Client: The target is a DUF937 domain-containing protein from Gammaproteobacteria.

Target sequence: MSLFNQIASLLGGEKINQFKTVLEWVETQGGIEGLVKQFNSAGLSELIQSWISTGSNLPINAEQIVQVFSSPVINELAAKINMNTAEASDMAAQYLPKLVDKLTPEGVIPKELDLMSAGMDILKAKIFGG

Starting minibinder: MSKEEKLVAALEMLKINLEWSIADAEKLSKAIKRYKKEGSEESKKRVRILARFLRKRLFKINDLISEIERLQQ

Predicted starting complex, target first:
């Protein structure tokens, strides 16, 4: 009973640590600029450019996520967030466009972006905005 | 989110920001060493930027502590 209550009370904390891990993972990829390079190398530059620009975001699927980052990178992310590779790929496909879009609100990559601080501001607004 | 859930989330965010502030200080230390070795305007600018980022995080930590206190009232 007490363990279940502790787990239930930390559900928000678990999501926060997953978000933290994704932000740190994006940082290890070289931040937004690093992502642009990887998407360009994979031939998918149109996708990330749509997320940076102020227009509509083009969707990405799990297979394209693996195409951009490779299976070993996605496996490592999956292990860190306690998911299998398919779940991690689906999660990245769902949230990466939203994350990039919110981190580039003026339609360009900010020059002196503190990725971790900006990401935490997004999370704080989601948690305390209700 | 209930008040208790917000408190747990805020405490976890505080822990994370403190961990990152330690990493920020390490980056700043390395940038200062590089500036002392190179003396370039680029290395000096990097020291200023990293110091600014760390200062901003400390302000956010302070604000988060204030929110935690409000959640306890």
């Amino acid at each position: 009973m007490s363990l279940f209550n502790q787990i239930a009370s930390l559900l928000g904390g678990e999501k926060i640590n997953q978000f933290k891990t994704v932000l740190e993972w994006v940082e290890t990829q070289g931040g937004i600029e690093g992502l642009v390079k990887q998407f360009n190398s994979a031939g998918l530059s149109e996708l990330i450019q749509s997320w940076i620009s102020t227009g509509s975001n083009l969707p990405i699927n799990a297979e394209q996520i693996v195409q951009v980052f490779s299976s070993p990178v996605i496996n490592e992310l999956a292990a860190k967030i306690n998911m299998n590779t398919a779940e991690a790929s689906d999660m990245a496909a769902q949230y990466l466009p939203k994350l990039v879009d919110k981190l580039t609100p003026e339609g360009v990559i900010p020059k002196e972006l503190d990725l971790m601080s900006a990401g935490m501001d997004i999370l704080k607004a989601k948690i305390f905005g209700g | 989110m209930s008040k208790e859930e917000k408190l747990v989330a805020a405490l976890e965010m505080l822990k994370i920001n403190l961990e990152w502030s330690i990493a920020d200080a390490e980056k700043l230390s390395k940038a200062i060493k590089r500036y002392k070795k190179e003396g370039s305007e680029e290395s000096k600018k990097r020291v200023r930027i990293l110091a600014r980022f760390l200062r901003k995080r400390l302000f956010k930590i302070n604000d988060l502590i204030s929110e935690i206190e409000r959640l306890q009232q």

Consultant: Structures and outcomes alike come from computational prediction, not from an assay.

Client: What comes of p.Glu5Arg and p.Val8Tyr, in the binder's first helix? Neither original residue touches the target consistently.

Consultant: The pair is predicted to impair binding, so the starting design remains our reference. The variant cannot be placed reliably, leaving no contacts to explain why.

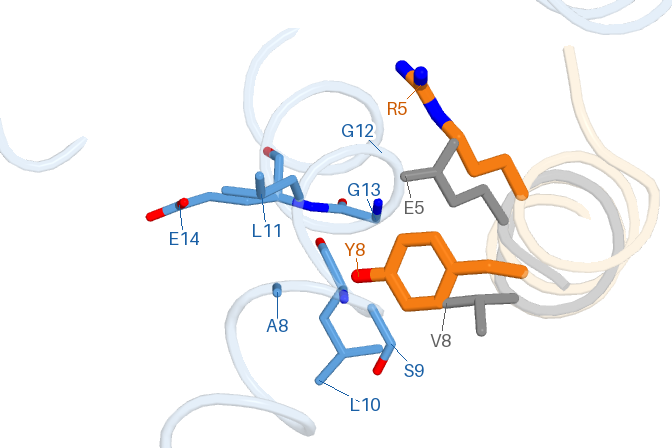
Changes p.Glu5Arg and p.Val8Tyr, overlaid on the reference pose near target Ala8 to Glu14, with old side chains gray, new ones orange and target residues blue. Only one of the repeated predictions is pictured each time, with dashes for its possible hydrogen bonds; the discussion ignores those that don't recur across predictions.

Client: And p.Ala9Ile with p.Glu12Ile? Ala9 rests against target Ile127; Glu12 meets target Ile16 and hydrogen-bonds to target Asn17.

Consultant: This scores below the reference. Its position is uncertain, though two branched side chains may fit poorly here.

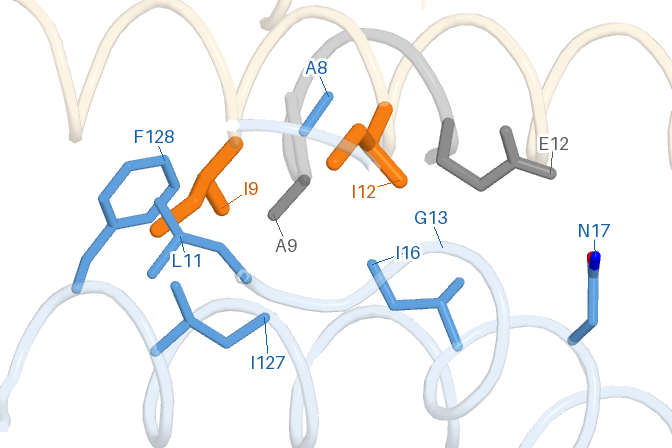
Changes p.Ala9Ile and p.Glu12Ile near target Ile16, Asn17 and Ile127.

Client: What about p.Ile16Leu and p.Glu67Tyr? Binder Ile16 lies against target Lys20; Glu67, on the second helix, grazes target Lys124 and Phe128.

Consultant: They come out behind in the prediction. No dependable arrangement emerges, and neither change can be blamed alone.

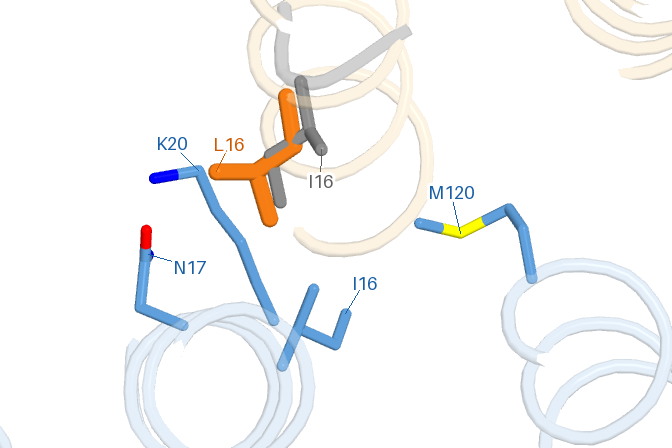
Change p.Ile16Leu, overlaid on the reference pose near target Lys20 and Met120.

Client: How about p.Val8Met and p.Glu12Asn? Val8 has no stable partner, while Glu12 contacts target Ile16 and Asn17.

Consultant: The round is predicted to be deleterious. The binder's placement is again too doubtful to supply a reason.

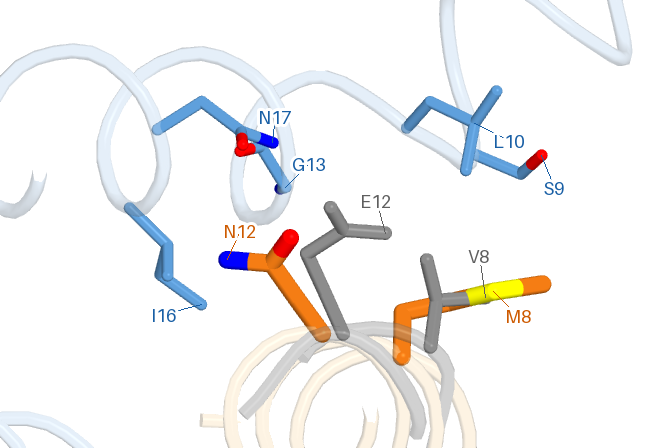
Changes p.Val8Met and p.Glu12Asn, overlaid on the reference pose near target Ser9, Ile16 and Asn17.

Client: And p.Lys60Asp with p.Glu67Met, on the second helix? Lys60 forms a salt bridge with target Asp121; Glu67 brushes target Lys124 and Phe128.

Consultant: The modelled interface improves, and this becomes the reference. Asp60 bridges to target Lys124 and hydrogen-bonds to target Ser117, despite sitting near the target's negative Asp121. Met67 packs against target Lys124 and Phe128. The new charge pairing, the nonpolar contact or both could be responsible.

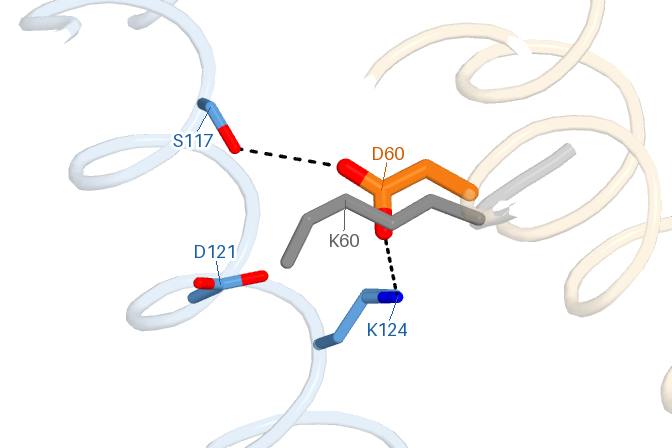
Change p.Lys60Asp near target Ser117, Asp121 and Lys124.

Client: What of p.Glu12Lys and p.Leu71Tyr? Glu12 touches target Gly13, Ile16 and Asn17; Leu71, near the binder's end, skims target Phe128.

Consultant: They are predicted to be neutral and are not kept. Lys12 retains only target Ile16, while Tyr71 leans on target Phe128. The hydrogen bond to target Asn17 may be dispensable, or its loss offset.

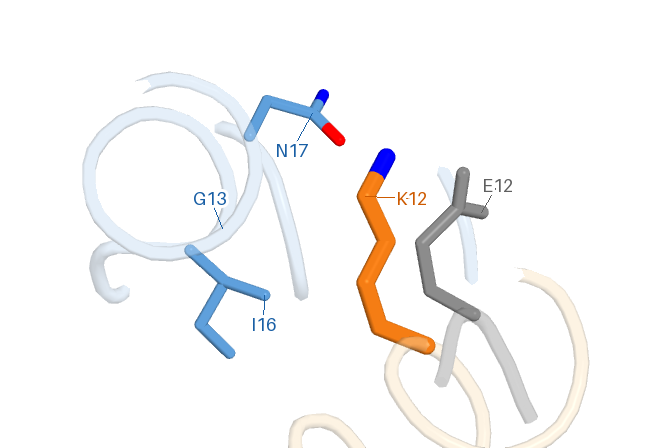
Change p.Glu12Lys near target Gly13, Ile16 and Asn17.

Client: And p.Lys45Leu with p.Ile49Gln? Both second-helix residues meet Glu112 in a target loop, Lys45 through a salt bridge.

Consultant: The variant scores level with the reference, which stays. Leu45 loses the contact and Gln49 keeps it, suggesting that this bridge is not essential.

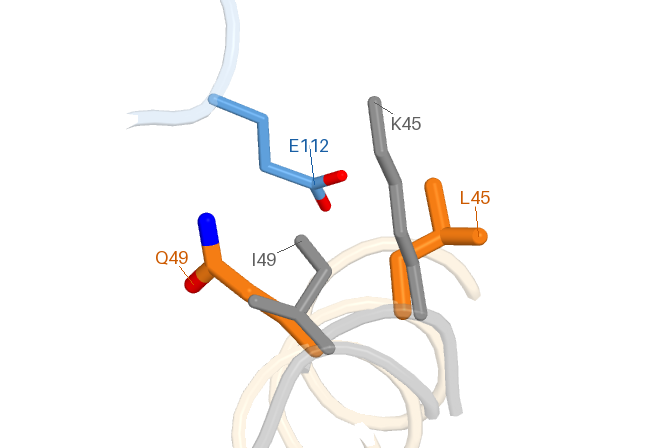
Changes p.Lys45Leu and p.Ile49Gln near target Glu112.

Client: How do p.Asn17Trp and p.Leu64Glu fare? Binder Asn17 only just reaches target Met120, as Leu64 does target Lys124.

Consultant: The modelled interface deteriorates. Trp17 packs against target Met120, but Glu64 makes only glancing contacts, and binder Asp60 loses its bridge to target Lys124. The added charge or the bulky ring may disturb that patch.

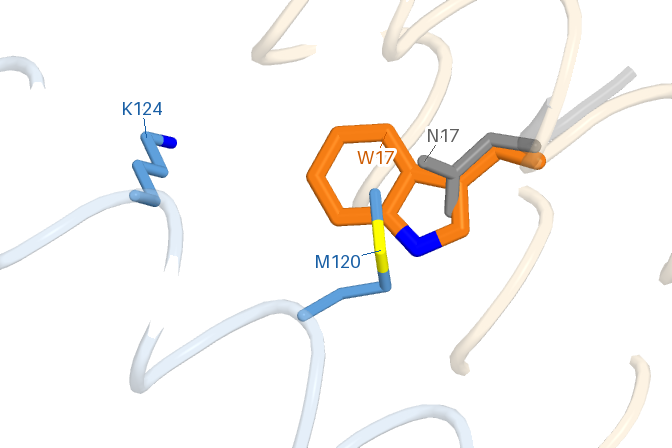
Change p.Asn17Trp near target Met120 and Lys124.

Client: What about p.Leu14Ala and p.Lys45Arg? Leu14 has no lasting target contact; Lys45 pairs with target Glu112.

Consultant: They are predicted to be beneficial, and both enter the reference. Ala14 still lacks a partner and Arg45 keeps the bridge, so their contacts explain little. Elsewhere, binder Asn17 settles against target Met120 and binder Glu19 bridges to target Lys20, perhaps reflecting a small repositioning.

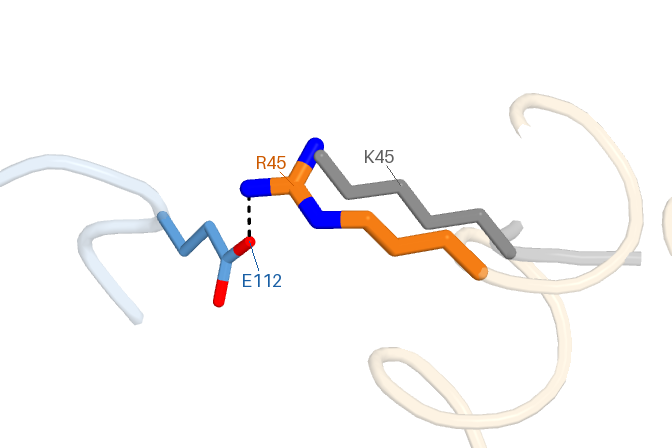
Change p.Lys45Arg near target Glu112.

Client: And p.Asn17Ile with p.Trp20Tyr? Binder Asn17 touches target Met120. Trp20 covers target Leu23, Met116 and Met120 and hydrogen-bonds to target Glu24.

Consultant: This comes out behind in the prediction. Ile17 keeps its contact. Tyr20 holds target Glu24 and Met116 but loses Leu23 and Met120, so its smaller ring probably covers too little nonpolar surface.

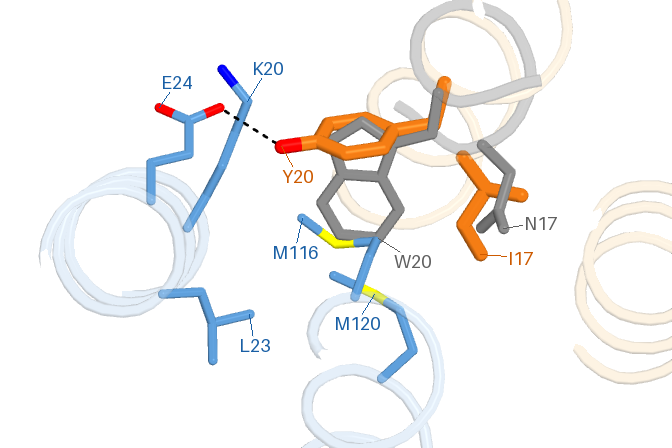
Changes p.Asn17Ile and p.Trp20Tyr near target Leu23, Glu24, Met116 and Met120.

Client: What follows from p.Glu5Asp and p.Phe53Asn? Glu5 grazes target Leu11, and Phe53 lies against Asp114 in the target loop.

Consultant: The predicted effect is neutral, leaving the reference unchanged. Asp5 brushes target Ala8, and Asn53 still meets target Asp114. This polar spot apparently needs no aromatic ring.

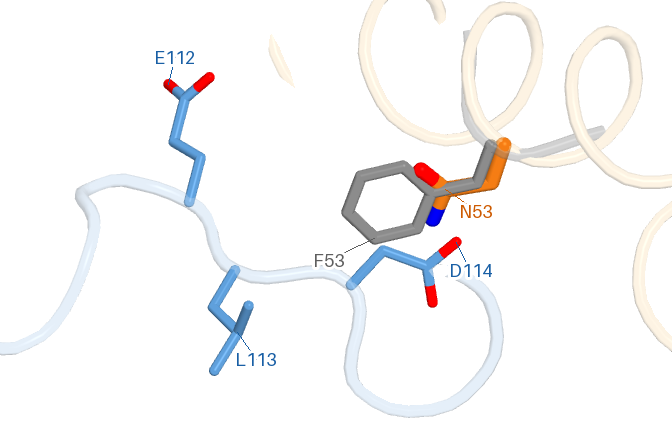
Change p.Phe53Asn near target Glu112, Leu113 and Asp114.

Client: And p.Asp60Ser with p.Met67Phe? Asp60 touches target Met120 and bridges to target Lys124; Met67 rests on target Phe128.

Consultant: The variant scores far below the reference. Phe67 keeps its partner, but Ser60 offers target Lys124 only a hydrogen bond, and binder Asp63 also loses its bridge to that lysine. Losing both charge pairs is a plausible cause, though Phe67 may contribute.

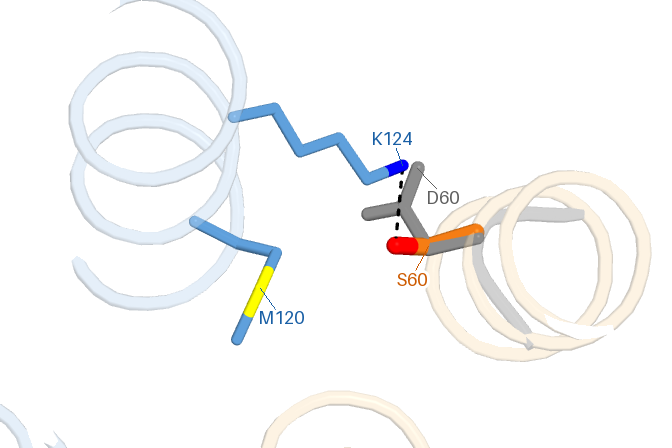
Change p.Asp60Ser near target Met120 and Lys124.

Client: How about p.Met13Tyr and p.Asp60Leu? Met13 sits among target Ile16, Met120, Leu123, Lys124 and Phe128; Asp60 pairs with that same lysine.

Consultant: They are predicted to impair binding severely, and no trustworthy placement emerges. A rigid tyrosine may not fit where flexible methionine does, and leucine cannot form a salt bridge.

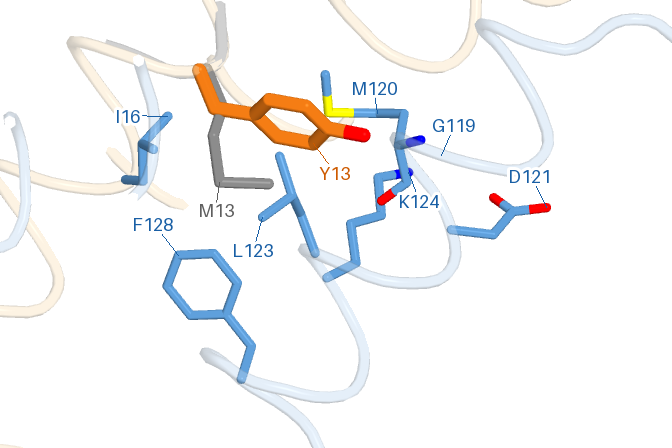
Change p.Met13Tyr, overlaid on the reference pose near target Ile16, Met120, Leu123, Lys124 and Phe128.

Client: What of p.Trp20Met and p.Met67Leu? Trp20 contacts target Leu23, Glu24, Met116 and Met120; Met67 contacts target Phe128.

Consultant: The modelled interface deteriorates sharply. Leu67 reaches target Lys124 and Phe128, but Met20 retains only target Met116. The likelier cost is losing tryptophan's broad ring and hydrogen-bond donor.

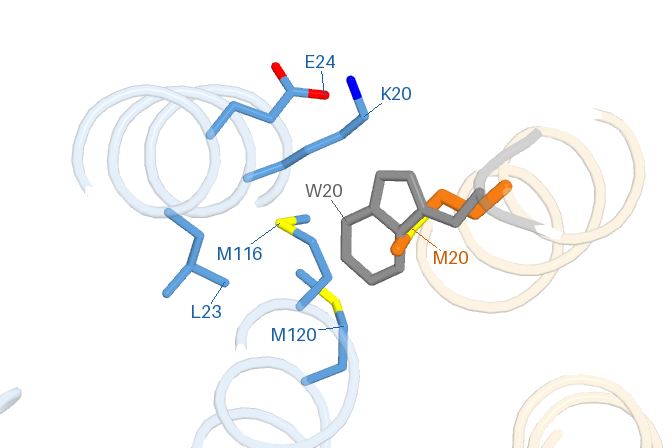
Change p.Trp20Met near target Leu23, Glu24, Met116 and Met120.

Client: And p.Trp20Tyr with p.Phe59Ile? Trp20 has those same partners, while Phe59 skims target Lys124.

Consultant: This scores below the reference. Ile59 has no stable contact, and Tyr20 again keeps only target Glu24 and Met116. The repetition points toward tryptophan's size mattering, although neither tyrosine round isolates it.

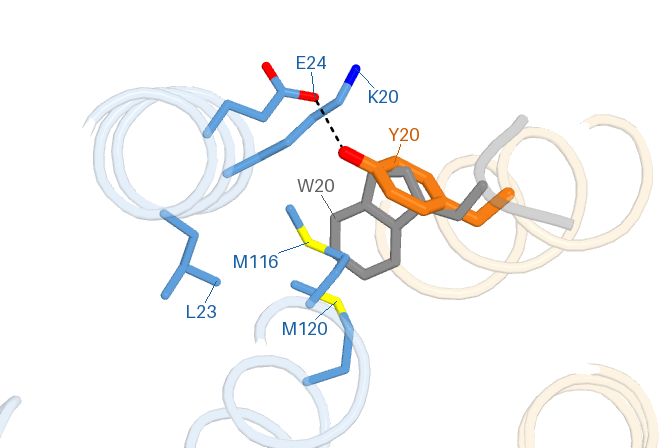
Change p.Trp20Tyr near target Leu23, Glu24, Met116 and Met120.

Client: How do p.Glu5Leu and p.Asp63Ser fare? Glu5 brushes target Leu11; Asp63 bridges to target Lys124.

Consultant: They are predicted to be deleterious. Leu5 gains packing against target Ala8 and Ser9, but Ser63 hardly reaches the lysine. The lost bridge may outweigh that gain.

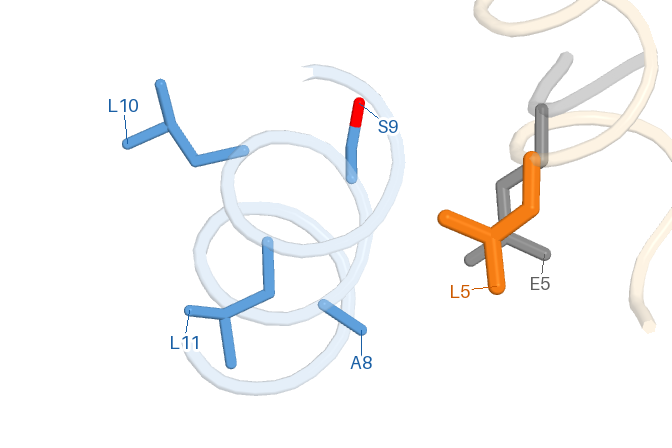
Change p.Glu5Leu near target Ala8, Ser9 and Leu11.

Client: And p.Ile16Val with p.Glu19Ala? Both first-helix residues meet target Lys20, Ile16 by packing and Glu19 by a salt bridge.

Consultant: They come out far behind in the prediction. Val16 still touches the lysine; Ala19 does not. The missing bridge may matter, but the fifth round came out ahead while losing it, so the shorter valine could share the blame.

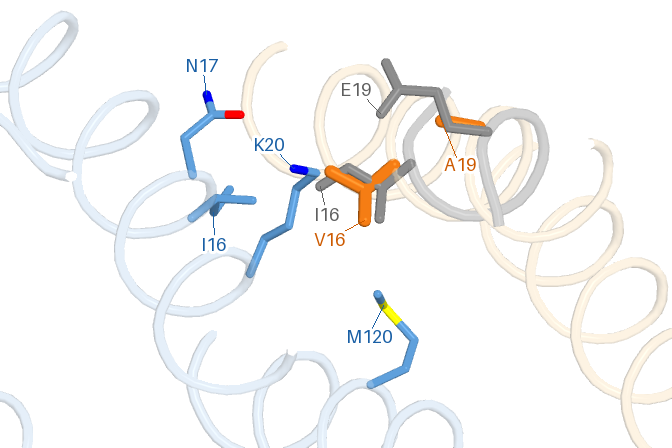
Changes p.Ile16Val and p.Glu19Ala near target Lys20 and Met120.

Client: What about p.Asn17Phe and p.Arg57Lys? Binder Asn17 touches target Met120; Arg57, on the second helix, bridges to target Asp114.

Consultant: The pair is predicted to improve binding and is kept. Phe17 lies against target Ser117 and Met120, while Lys57 preserves the bridge and adds a hydrogen bond to target Ser117. Aromatic rings pack well with methionine, but either change could account for the gain.

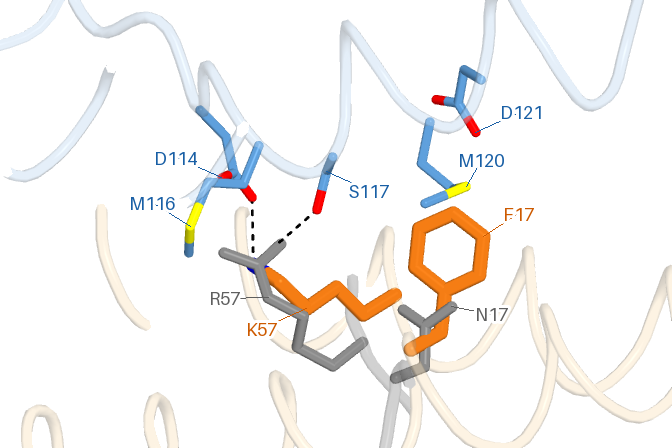
Changes p.Asn17Phe and p.Arg57Lys near target Asp114, Ser117 and Met120.

Client: Which design is best overall?

Consultant: That one, which scores far above the start and has a confidently predicted interface. It carries p.Leu14Ala, p.Asn17Phe, p.Lys45Arg, p.Arg57Lys, p.Lys60Asp and p.Glu67Met.

Its sequence: MSKEEKLVAALEMAKIFLEWSIADAEKLSKAIKRYKKEGSEESKRRVRILARFLRKKLFDINDLISMIERLQQ

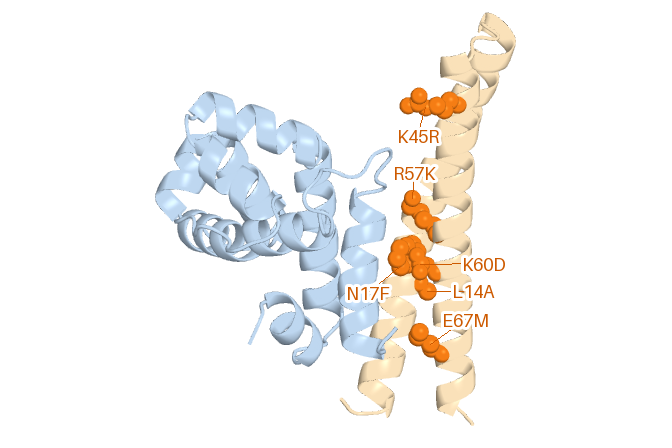
The final complex, with the target pale blue, the binder pale orange and side chains that differ from the start as orange spheres.

Client: What does this target want from a binder?

Consultant: The changes come in pairs, so individual preferences are inferred. On the binder's first helix, the predictions favor a nonpolar face around target Met120: flexible Met13, Ile16, Phe17 and broad Trp20, which also hydrogen-bonds to target Glu24. Alongside, binder Glu19 pairs with target Lys20.

On the second helix, they favor complementary charges: Asp60 and Asp63 toward target Lys124, and Arg45 and Lys57 toward target Glu112 and Asp114. Binder Met67 adds packing against target Phe128, while positions 49 and 53 appear to tolerate polar replacements.

They argue against shrinking binder Trp20, trimming Ile16 and Glu19 together, or removing the negative charge at 60 or 63. Tyrosine at 13 and glutamate at 64 also look unfavorable.